The target is a DUF1833 domain-containing protein from Microbacterium.

Target sequence: MSDTSFIYQVNGSGFANLIRTPSSYEANIRRLVFLLREPDRSTLSLMPLTDGRTIHDVTFDTLPTTFLQAAGTATAMTVELRRVDEDGEERLYTLGHAGSRAETPDVRIEFFGGTRSTLVYPPEVFDVEEAGDIFVHYFHTLTVPEQYTLREFALA

Starting nanobody binder, numbered sequentially along the chain, as is the target: QVQLVETGGGLVQAGGSLRLSCAASGSTRFIYAMGWFRQAPGKEREFVATIIRGDSNIYYADSVKGRFTISRDNGKNMVYLQMHSLKPEDTAIYYCAAESPVFIRSLNDFSYWGQGTQVTVSS

Predicted structure:
């Protein structure tokens, strides 16, 4: 089996190791996504650590370049994928459902108590149950399901 | 959580050089980005330079390109701003900033800030 473990971060706090609940890792992941129902827990990041690494091996230089993250509320959140593409570049993508889109995104998702926000298209809004499914898929595969669109977030 | 302390500011003649340092302490294992900003009297704080996780993700404001270099000390939580060819318009309080890896959406969105160090460039 791979030497992959996972760390997570809720609402920008310190990272913790992902551990198994008595039921499963999947149950713990879904619990973490569900925390976004709370106003002071508006983000979740989930990051793989490869090559036998644990949270104790992570430094400024070695923080994972790939991860899945969510921001918002249990009824309206974004899901974003950061990965290294085939050309070697690190990119951040906003996940979405297929569908028509206006010229510009107009749905505002707030997080960190409203001090930050992002604009997305209506198909790029997820509820907790679907986001949980995507995070569980990511835990098992390090990918997102292929039916979702990926829109690159440009750092401009 | 994360504490940032800037050092290296001071008075310098136009055309001179300074090197600013920023030490991060506290919960620093997961800092994803560090940067420098500056604020002149009566003006809004402006972006100077950012380094995002490794040397190849470095960004500069147009006003400092070619004169300033941001760098970090590998394995330490230190970031530096090497300033050359300083001009009177570079006079400002320089702030170190840091961010965790959750949502870097803009080069100006940083959660942690130092108290600043004064740089004064005399003509």
């Amino acid at each position: 089996m791979s030497d992959t473990s996972f760390i997570y971060q809720v609402n920008g706090s310190g990272f913790a190791n992902l551990i198994r609940t008595p039921s499963s890792y999947e149950a713990n992941i879904r619990r973490l996504v569900f925390l976004l129902r709370e106003p002071d827990r508006s983000t979740l990041s989930l990051m793989p650590l490869t090559d036998g690494r644990t949270i104790h091996d992570v430094t400024f230089d070695t923080l994972p370049t790939t991860f899945l993250q969510a921001a918002g509320t249990a009824t309206a959140m974004t899901v974003e994928l950061r990965r290294v593409d085939e050309d070697g570049e690190e990119r951040l993508y906003t996940l979405g459902h297929a569908g028509s889109r206006a010229e510009t995104p107009d749905v505002r998702i707030e997080f960190f108590g409203g001090t930050r926000s992002t604009l997305v298209y209506p198909p790029e809004v997820f509820d907790v149950e679907e986001a949980g499914d995507i995070f569980v898929h990511y835990f098992h595969t390090l990918t997102v399901p292929e039916q979702y669109t990926l829109r690159e977030f440009a750092l401009a | 959580q994360v504490q940032l302390v800037e050092t290296g500011g001071g008075l310098v003649q136009a055309g001179g050089s300074l090197r600013l340092s920023c030490a991060a302490s506290g919960s620093t294992r997961f800092i994803y980005a560090m940067g420098w900003f500056r604020q002149a009297p009566g003006k809004e704080r402006e972006f100077v330079a950012t380094i995002i996780r490794g040397d190849s993700n470095i960004y500069y404001a147009d006003s400092v390109k070619g004169r300033f270099t941001i760098s970090r000390d590998n394995g330490k939580n230190m970031v530096y701003l090497q300033m050359h060819s300083l001009k009177p318009e570079d006079t400002a309080i320089y702030y170190c900033a840091a961010e965790s890896p959750v949502f870097i959406r803009s080069l100006n969105d940083f959660s942690y800030w130092g108290q600043g160090t004064q740089v004064t460039v005399s003509s």

All structures and outcomes here are computed predictions, untested by experiment.

## Trial 1: Position 53

Note on binder Arg53 to Met: predicted binding goes down. In CDR2, arginine forms a salt bridge with target Glu90 and hydrogen bonds to the target backbone at Asp61 and Leu63. Methionine can supply neither interaction, and the variant has no reliably modelled position on the target.

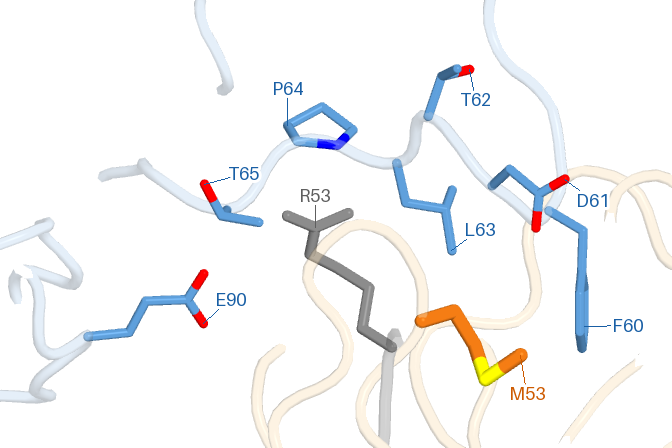
Arg53 to Met, with the old side chain gray, the new one orange, and target residues including Asp61, Leu63 and Glu90 blue. Throughout, dashed lines are the polar contacts of just the one model drawn; a bond that most other predictions lack is treated as absent in the text.

## Trial 2: Positions 100 and 106

The variant with binder Ser100 to Leu and Ser106 to Leu shows a loss in predicted affinity. These CDR3 serines only graze the target, the first at Gln9 and Gly12, the second at Leu155. Leucine's bulk may fit poorly, but the new complex is too uncertain to say where.

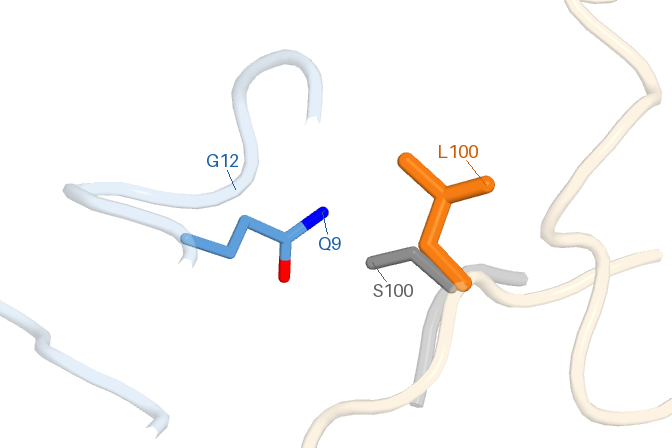
Ser100 to Leu, with target Gln9 and Gly12.

## Trial 3: Positions 103 and 105

Basically, binder Phe103 to Val with Arg105 to Thr pushes predicted binding downward. In CDR3, Phe103 lies against target strand residues including Gln69, Ala70, Ala71 and Phe111, while Arg105 pairs with target Glu80. The variant finds no dependable placement. Shorter side chains probably cover this surface poorly, though the two effects cannot be separated.

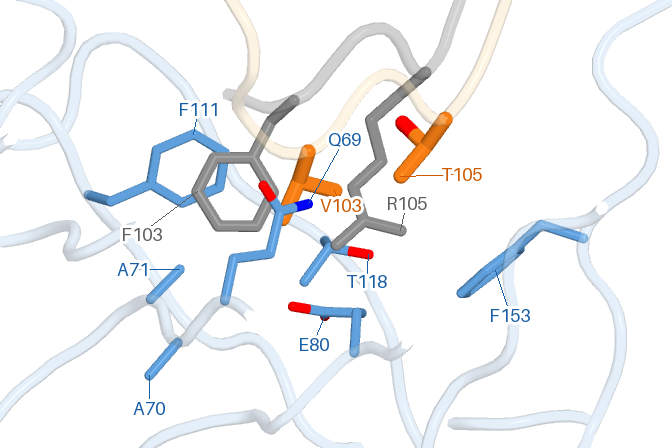
Phe103 to Val and Arg105 to Thr, with target Gln69, Glu80 and Phe111.

## Trial 4: Positions 32 and 105

Note on binder Tyr32 to Asn with Arg105 to Leu: computed binding goes down. The pair removes a CDR1 ring resting on target Leu63 and the charge facing target Glu80. Either loss could matter, and the new contacts remain unresolved.

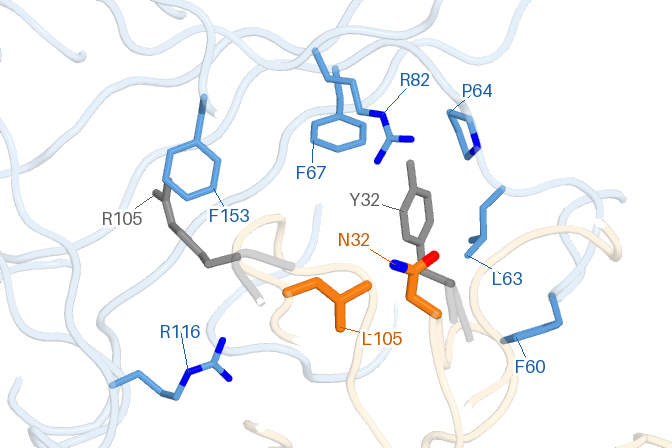
Tyr32 to Asn and Arg105 to Leu, with target Phe60, Leu63 and Phe153.

## Trial 5: Positions 29 and 106

Modelled against the target, binder Arg29 to Thr with Ser106 to His gives a gain in affinity. In CDR1, Arg29 hydrogen bonds to the backbone of target His56, whereas threonine holds no lasting contact. His106, like the serine, only brushes target Leu155. Binder Phe103 gains packing against target Phe112, but the contacts do not show which replacement helps or why. Both pass into the parent, the design on which further trials build.

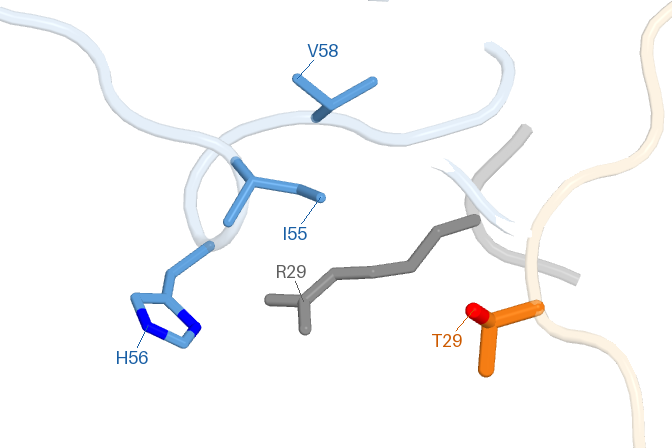
Arg29 to Thr, with target Ile55, His56 and Val58.

## Trial 6: Positions 31 and 54

Basically, binder Ile31 to Leu with Gly54 to Tyr leaves predicted binding about where it was. Leucine keeps the CDR1 contact with target Phe60. Glycine hardly reaches that ring, while tyrosine meets target Asp61 and hydrogen bonds to the backbone of target Leu63. Binder Arg72 and Arg53 lose the equivalent contacts, which suggests an even trade. The parent stays.

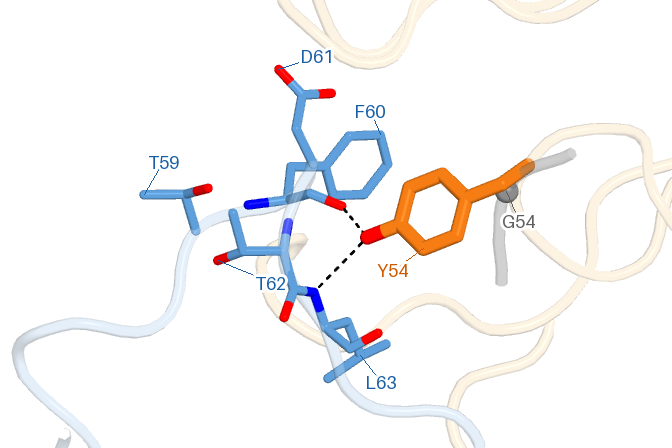
Gly54 to Tyr, with target Phe60, Asp61 and Leu63.

## Trial 7: Position 100

Note on binder Ser100 to His: predicted binding stays roughly put. Serine's glancing contacts with target Gln9 and Gly12 give way to none that persist, so little seems to be at stake. The parent keeps serine.

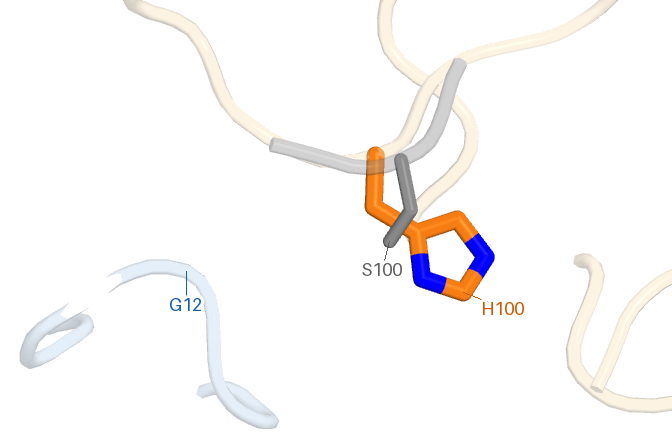
Ser100 to His, with target Gly12.

## Trial 8: Positions 105 and 106

The variant with binder Arg105 to Lys and His106 to Leu shows a large loss in predicted affinity. Arg105 bridges to target Glu80 and lies against target Phe111 and Phe153, while His106 skims target Leu155. Lysine keeps the charge but lacks arginine's flat, hydrogen-bonding head. That may matter, but the complex is uncertain and the leucine could also be responsible.

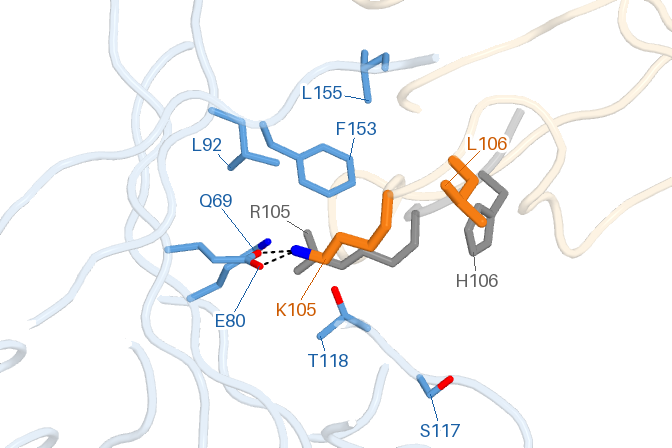
Arg105 to Lys and His106 to Leu, with target Glu80, Phe153 and Leu155.

## Trial 9: Position 32

Basically, binder Tyr32 to Ile pushes expected binding downward. Tyrosine rests on target Leu63, and with isoleucine the binder cannot be placed reliably. Hydrophobicity alone seems a poor substitute for the ring's shape and reach.

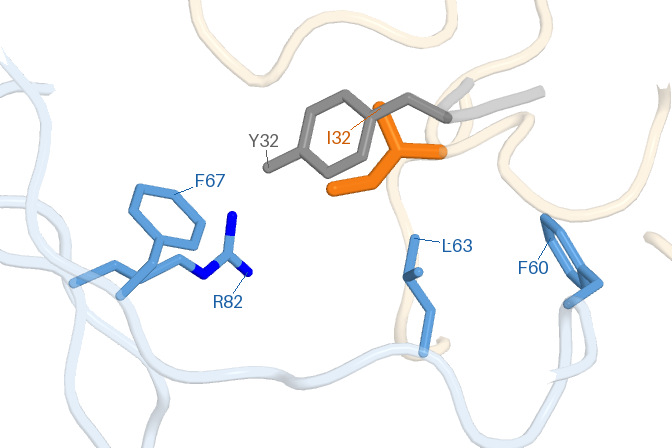
Tyr32 to Ile, with target Phe60, Leu63 and Phe67.

## Trial 10: Positions 32 and 109

Note on binder Tyr32 to Asn with Asp109 to Thr: predicted binding goes down sharply. The ring on target Leu63 is removed, along with a CDR3 acid lying against target Arg116. No trustworthy arrangement emerges, and each replacement's share is unknown.

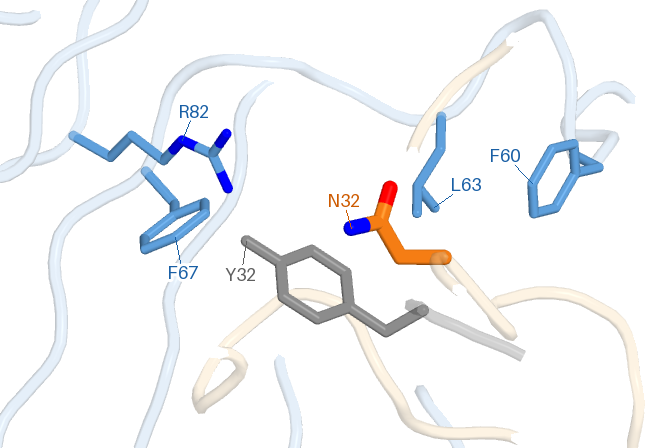
Tyr32 to Asn, with target Phe60, Leu63 and Phe67.

## Trial 11: Position 99

Modelled against the target, binder Glu99 to Lys gives a large loss in affinity. This CDR3 glutamate forms a salt bridge with target Arg116. Lysine probably turns attraction into repulsion, although its own position is not resolved.

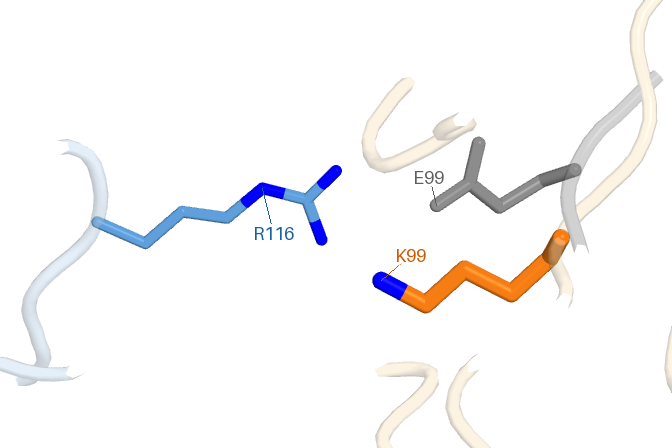
Glu99 to Lys, with target Arg116.

## Trial 12: Positions 51 and 59

Basically, binder Ile51 to Val with Tyr59 to Glu pushes computed binding downward. In CDR2, Ile51 scarcely meets target Phe60, while Tyr59 leans on target Leu155. A carboxylate should suit that leucine poorly, but with two replacements and no dependable complex, the cause stays open.

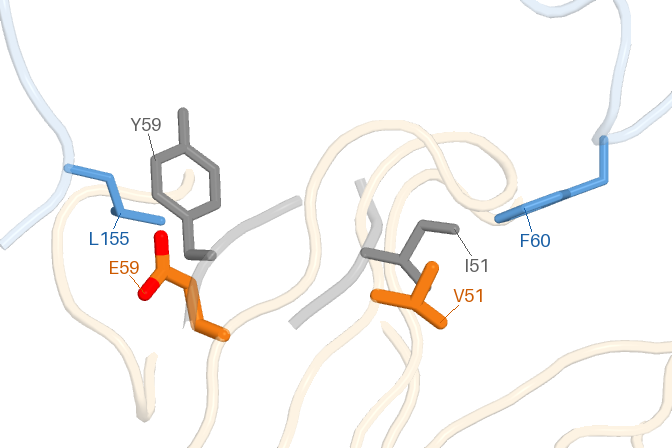
Ile51 to Val and Tyr59 to Glu, with target Phe60 and Leu155.

## Trial 13: Position 101

Note on binder Pro101 to Asp: predicted binding goes up sharply. The CDR3 proline sits against target Gly12 and Phe112. Aspartate keeps both contacts and adds hydrogen bonds to target Thr43 and the backbone of target Gly12. It probably helps by satisfying polar groups that proline's ring can only cover.

Other contacts shift too: binder Ile31 leaves target Phe60, and binder Arg53 bonds to the backbone of target Pro64 while nearing the like charge of target Arg82. Asp101 joins Thr29 and His106 in the parent.

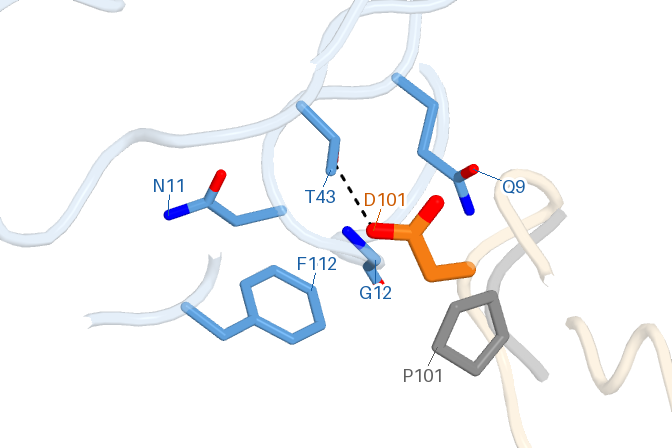
Pro101 to Asp, with target Gly12, Thr43 and Phe112.

## Trial 14: Position 105

The variant with binder Arg105 to His shows essentially no change in predicted affinity. Histidine exchanges the salt bridge to target Glu80 for hydrogen bonds to target Glu80 and Thr118, and still lies against target Phe153. A flat, hydrogen-bonding group therefore seems sufficient here. The parent keeps arginine.

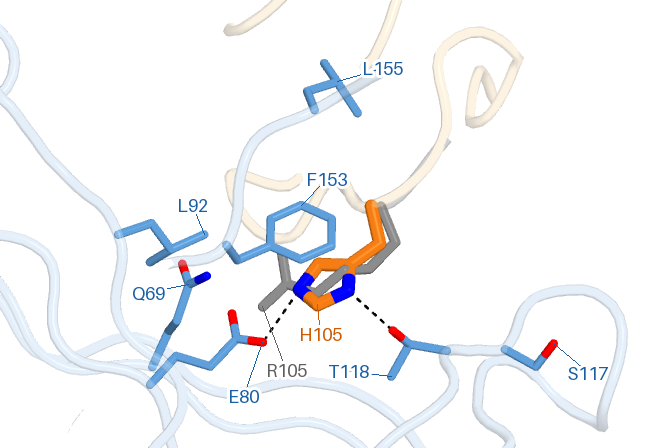
Arg105 to His, with target Glu80, Thr118 and Phe153.

## Trial 15: Position 53

Basically, binder Arg53 to Trp pushes predicted binding neither way. The bonds to target Glu90 and Pro64 go, as does the charge clash with target Arg82. The indole spreads over target Leu63, Phe67, Arg82 and Leu92, while in CDR1, Tyr32 takes over some of Phe30's contacts. Broad packing may offset the lost bonds, as methionine apparently could not in the starting design. The parent stays.

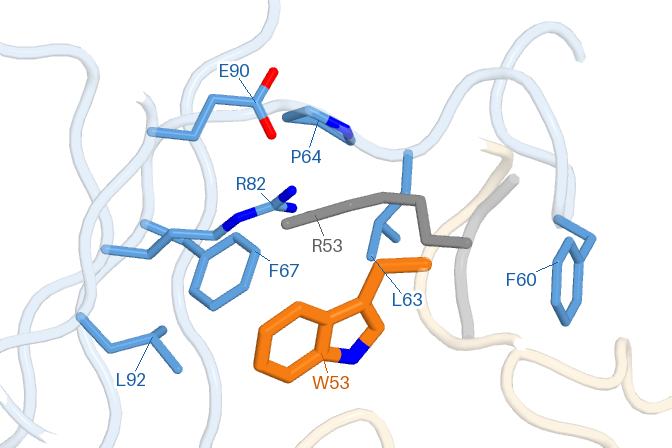
Arg53 to Trp, with target Leu63, Phe67, Arg82 and Leu92.

## Trial 16: Positions 53 and 107

Note on binder Arg53 to Thr with Leu107 to Gln: expected binding goes down. Threonine touches target Phe60 but offers neither arginine's bonds nor tryptophan's breadth. In CDR3, leucine's packing against target Leu155 fades to a light touch with glutamine, and binder Ile104 loses the same partner. Either site could account for the drop.

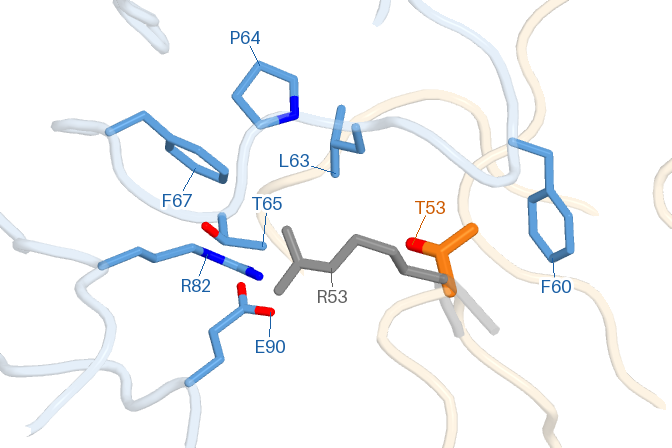
Arg53 to Thr, with target Phe60, Leu63 and Glu90.

## Trial 17: Position 99

Modelled against the target, binder Glu99 to Trp gives a loss in affinity. Tryptophan reaches target Phe112, but target Arg116 loses both the salt bridge and its hydrogen bond with binder Ser111. Binder Phe103 also sheds some packing. Together with the lysine result, this suggests that the acid matters.

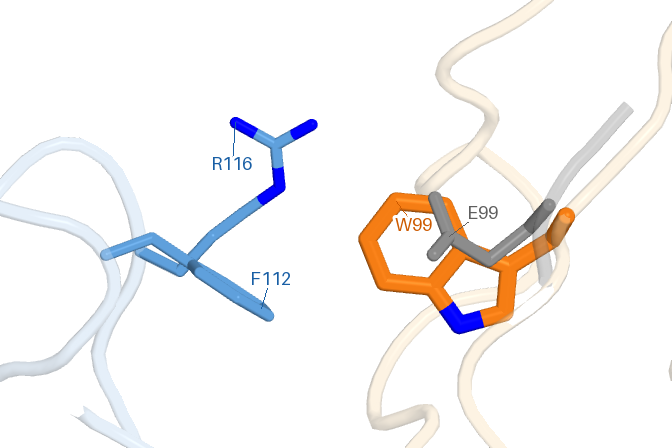
Glu99 to Trp, with target Phe112 and Arg116.

## Trial 18: Positions 102 and 110

Basically, binder Val102 to Tyr with Phe110 to Tyr pushes predicted binding downward. In CDR3, Tyr102 keeps valine's contacts with target Gln9, Met47 and Phe67, reaches target Phe15, and bonds to the backbone of target Pro64. However, binder Arg53 loses its bond to that backbone, and binder Phe30 leaves target Thr59 and Leu63. Either ring at 110 only grazes target Arg116. Tyr102 may crowd its neighbors, though it is not tested alone.

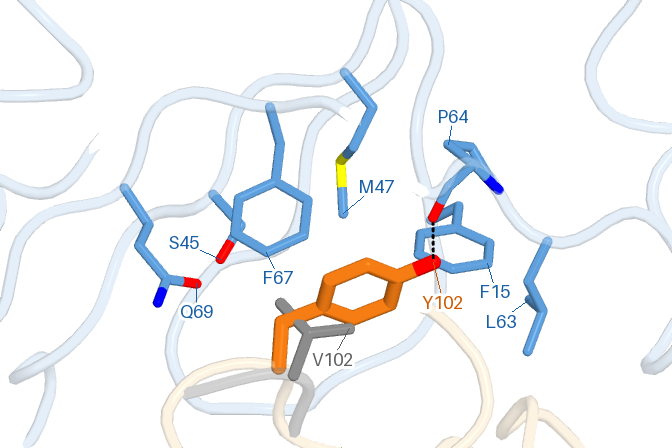
Val102 to Tyr, with target Phe15, Met47, Pro64 and Phe67.

## The resulting design

The best design carries Arg29 to Thr, Pro101 to Asp and Ser106 to His. It is predicted to bind far better than the start, with moderate confidence in the modelled interface.

Final sequence: QVQLVETGGGLVQAGGSLRLSCAASGSTTFIYAMGWFRQAPGKEREFVATIIRGDSNIYYADSVKGRFTISRDNGKNMVYLQMHSLKPEDTAIYYCAAESDVFIRHLNDFSYWGQGTQVTVSS

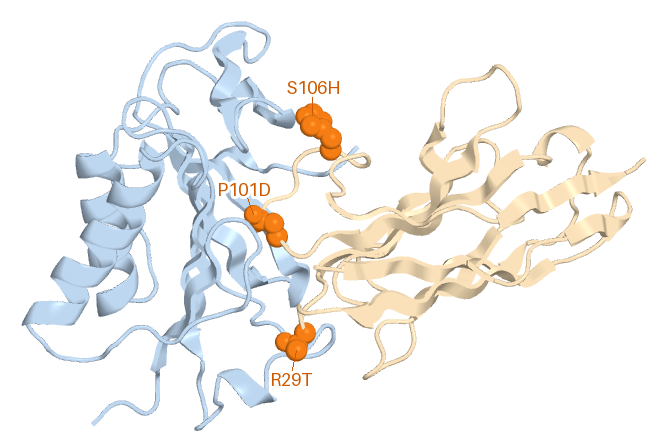
The final complex, with the target pale blue, the binder pale orange and the replaced side chains as orange spheres.

## What the target wants

The predictions favor an interface carried mainly by CDR3, with an acid at binder position 99 facing target Arg116 and aspartate at 101 bonding to target Gly12 and Thr43. Binder Val102 and Phe103 cover the target's strands, and Ile104 and Leu107 join CDR2's Tyr59 around target Leu155, though none of these is tested alone. Position 105 accepts arginine or histidine, both flat and able to hydrogen bond to target Glu80. Thr29 and His106 are supported only as a pair.

Around target Leu63, the predictions favor tyrosine at binder position 32 and a large side chain at 53, either arginine for polar bonds or tryptophan for packing.

They disfavor removing or, above all, reversing the charge at binder position 99, losing the ring at 32, and using methionine at 53. Leucine at 106 appears only in pairs predicted to bind worse. Extra bulk at 54 or 102 brings no predicted gain in the pairs tried, where new contacts arrive as neighboring residues lose theirs.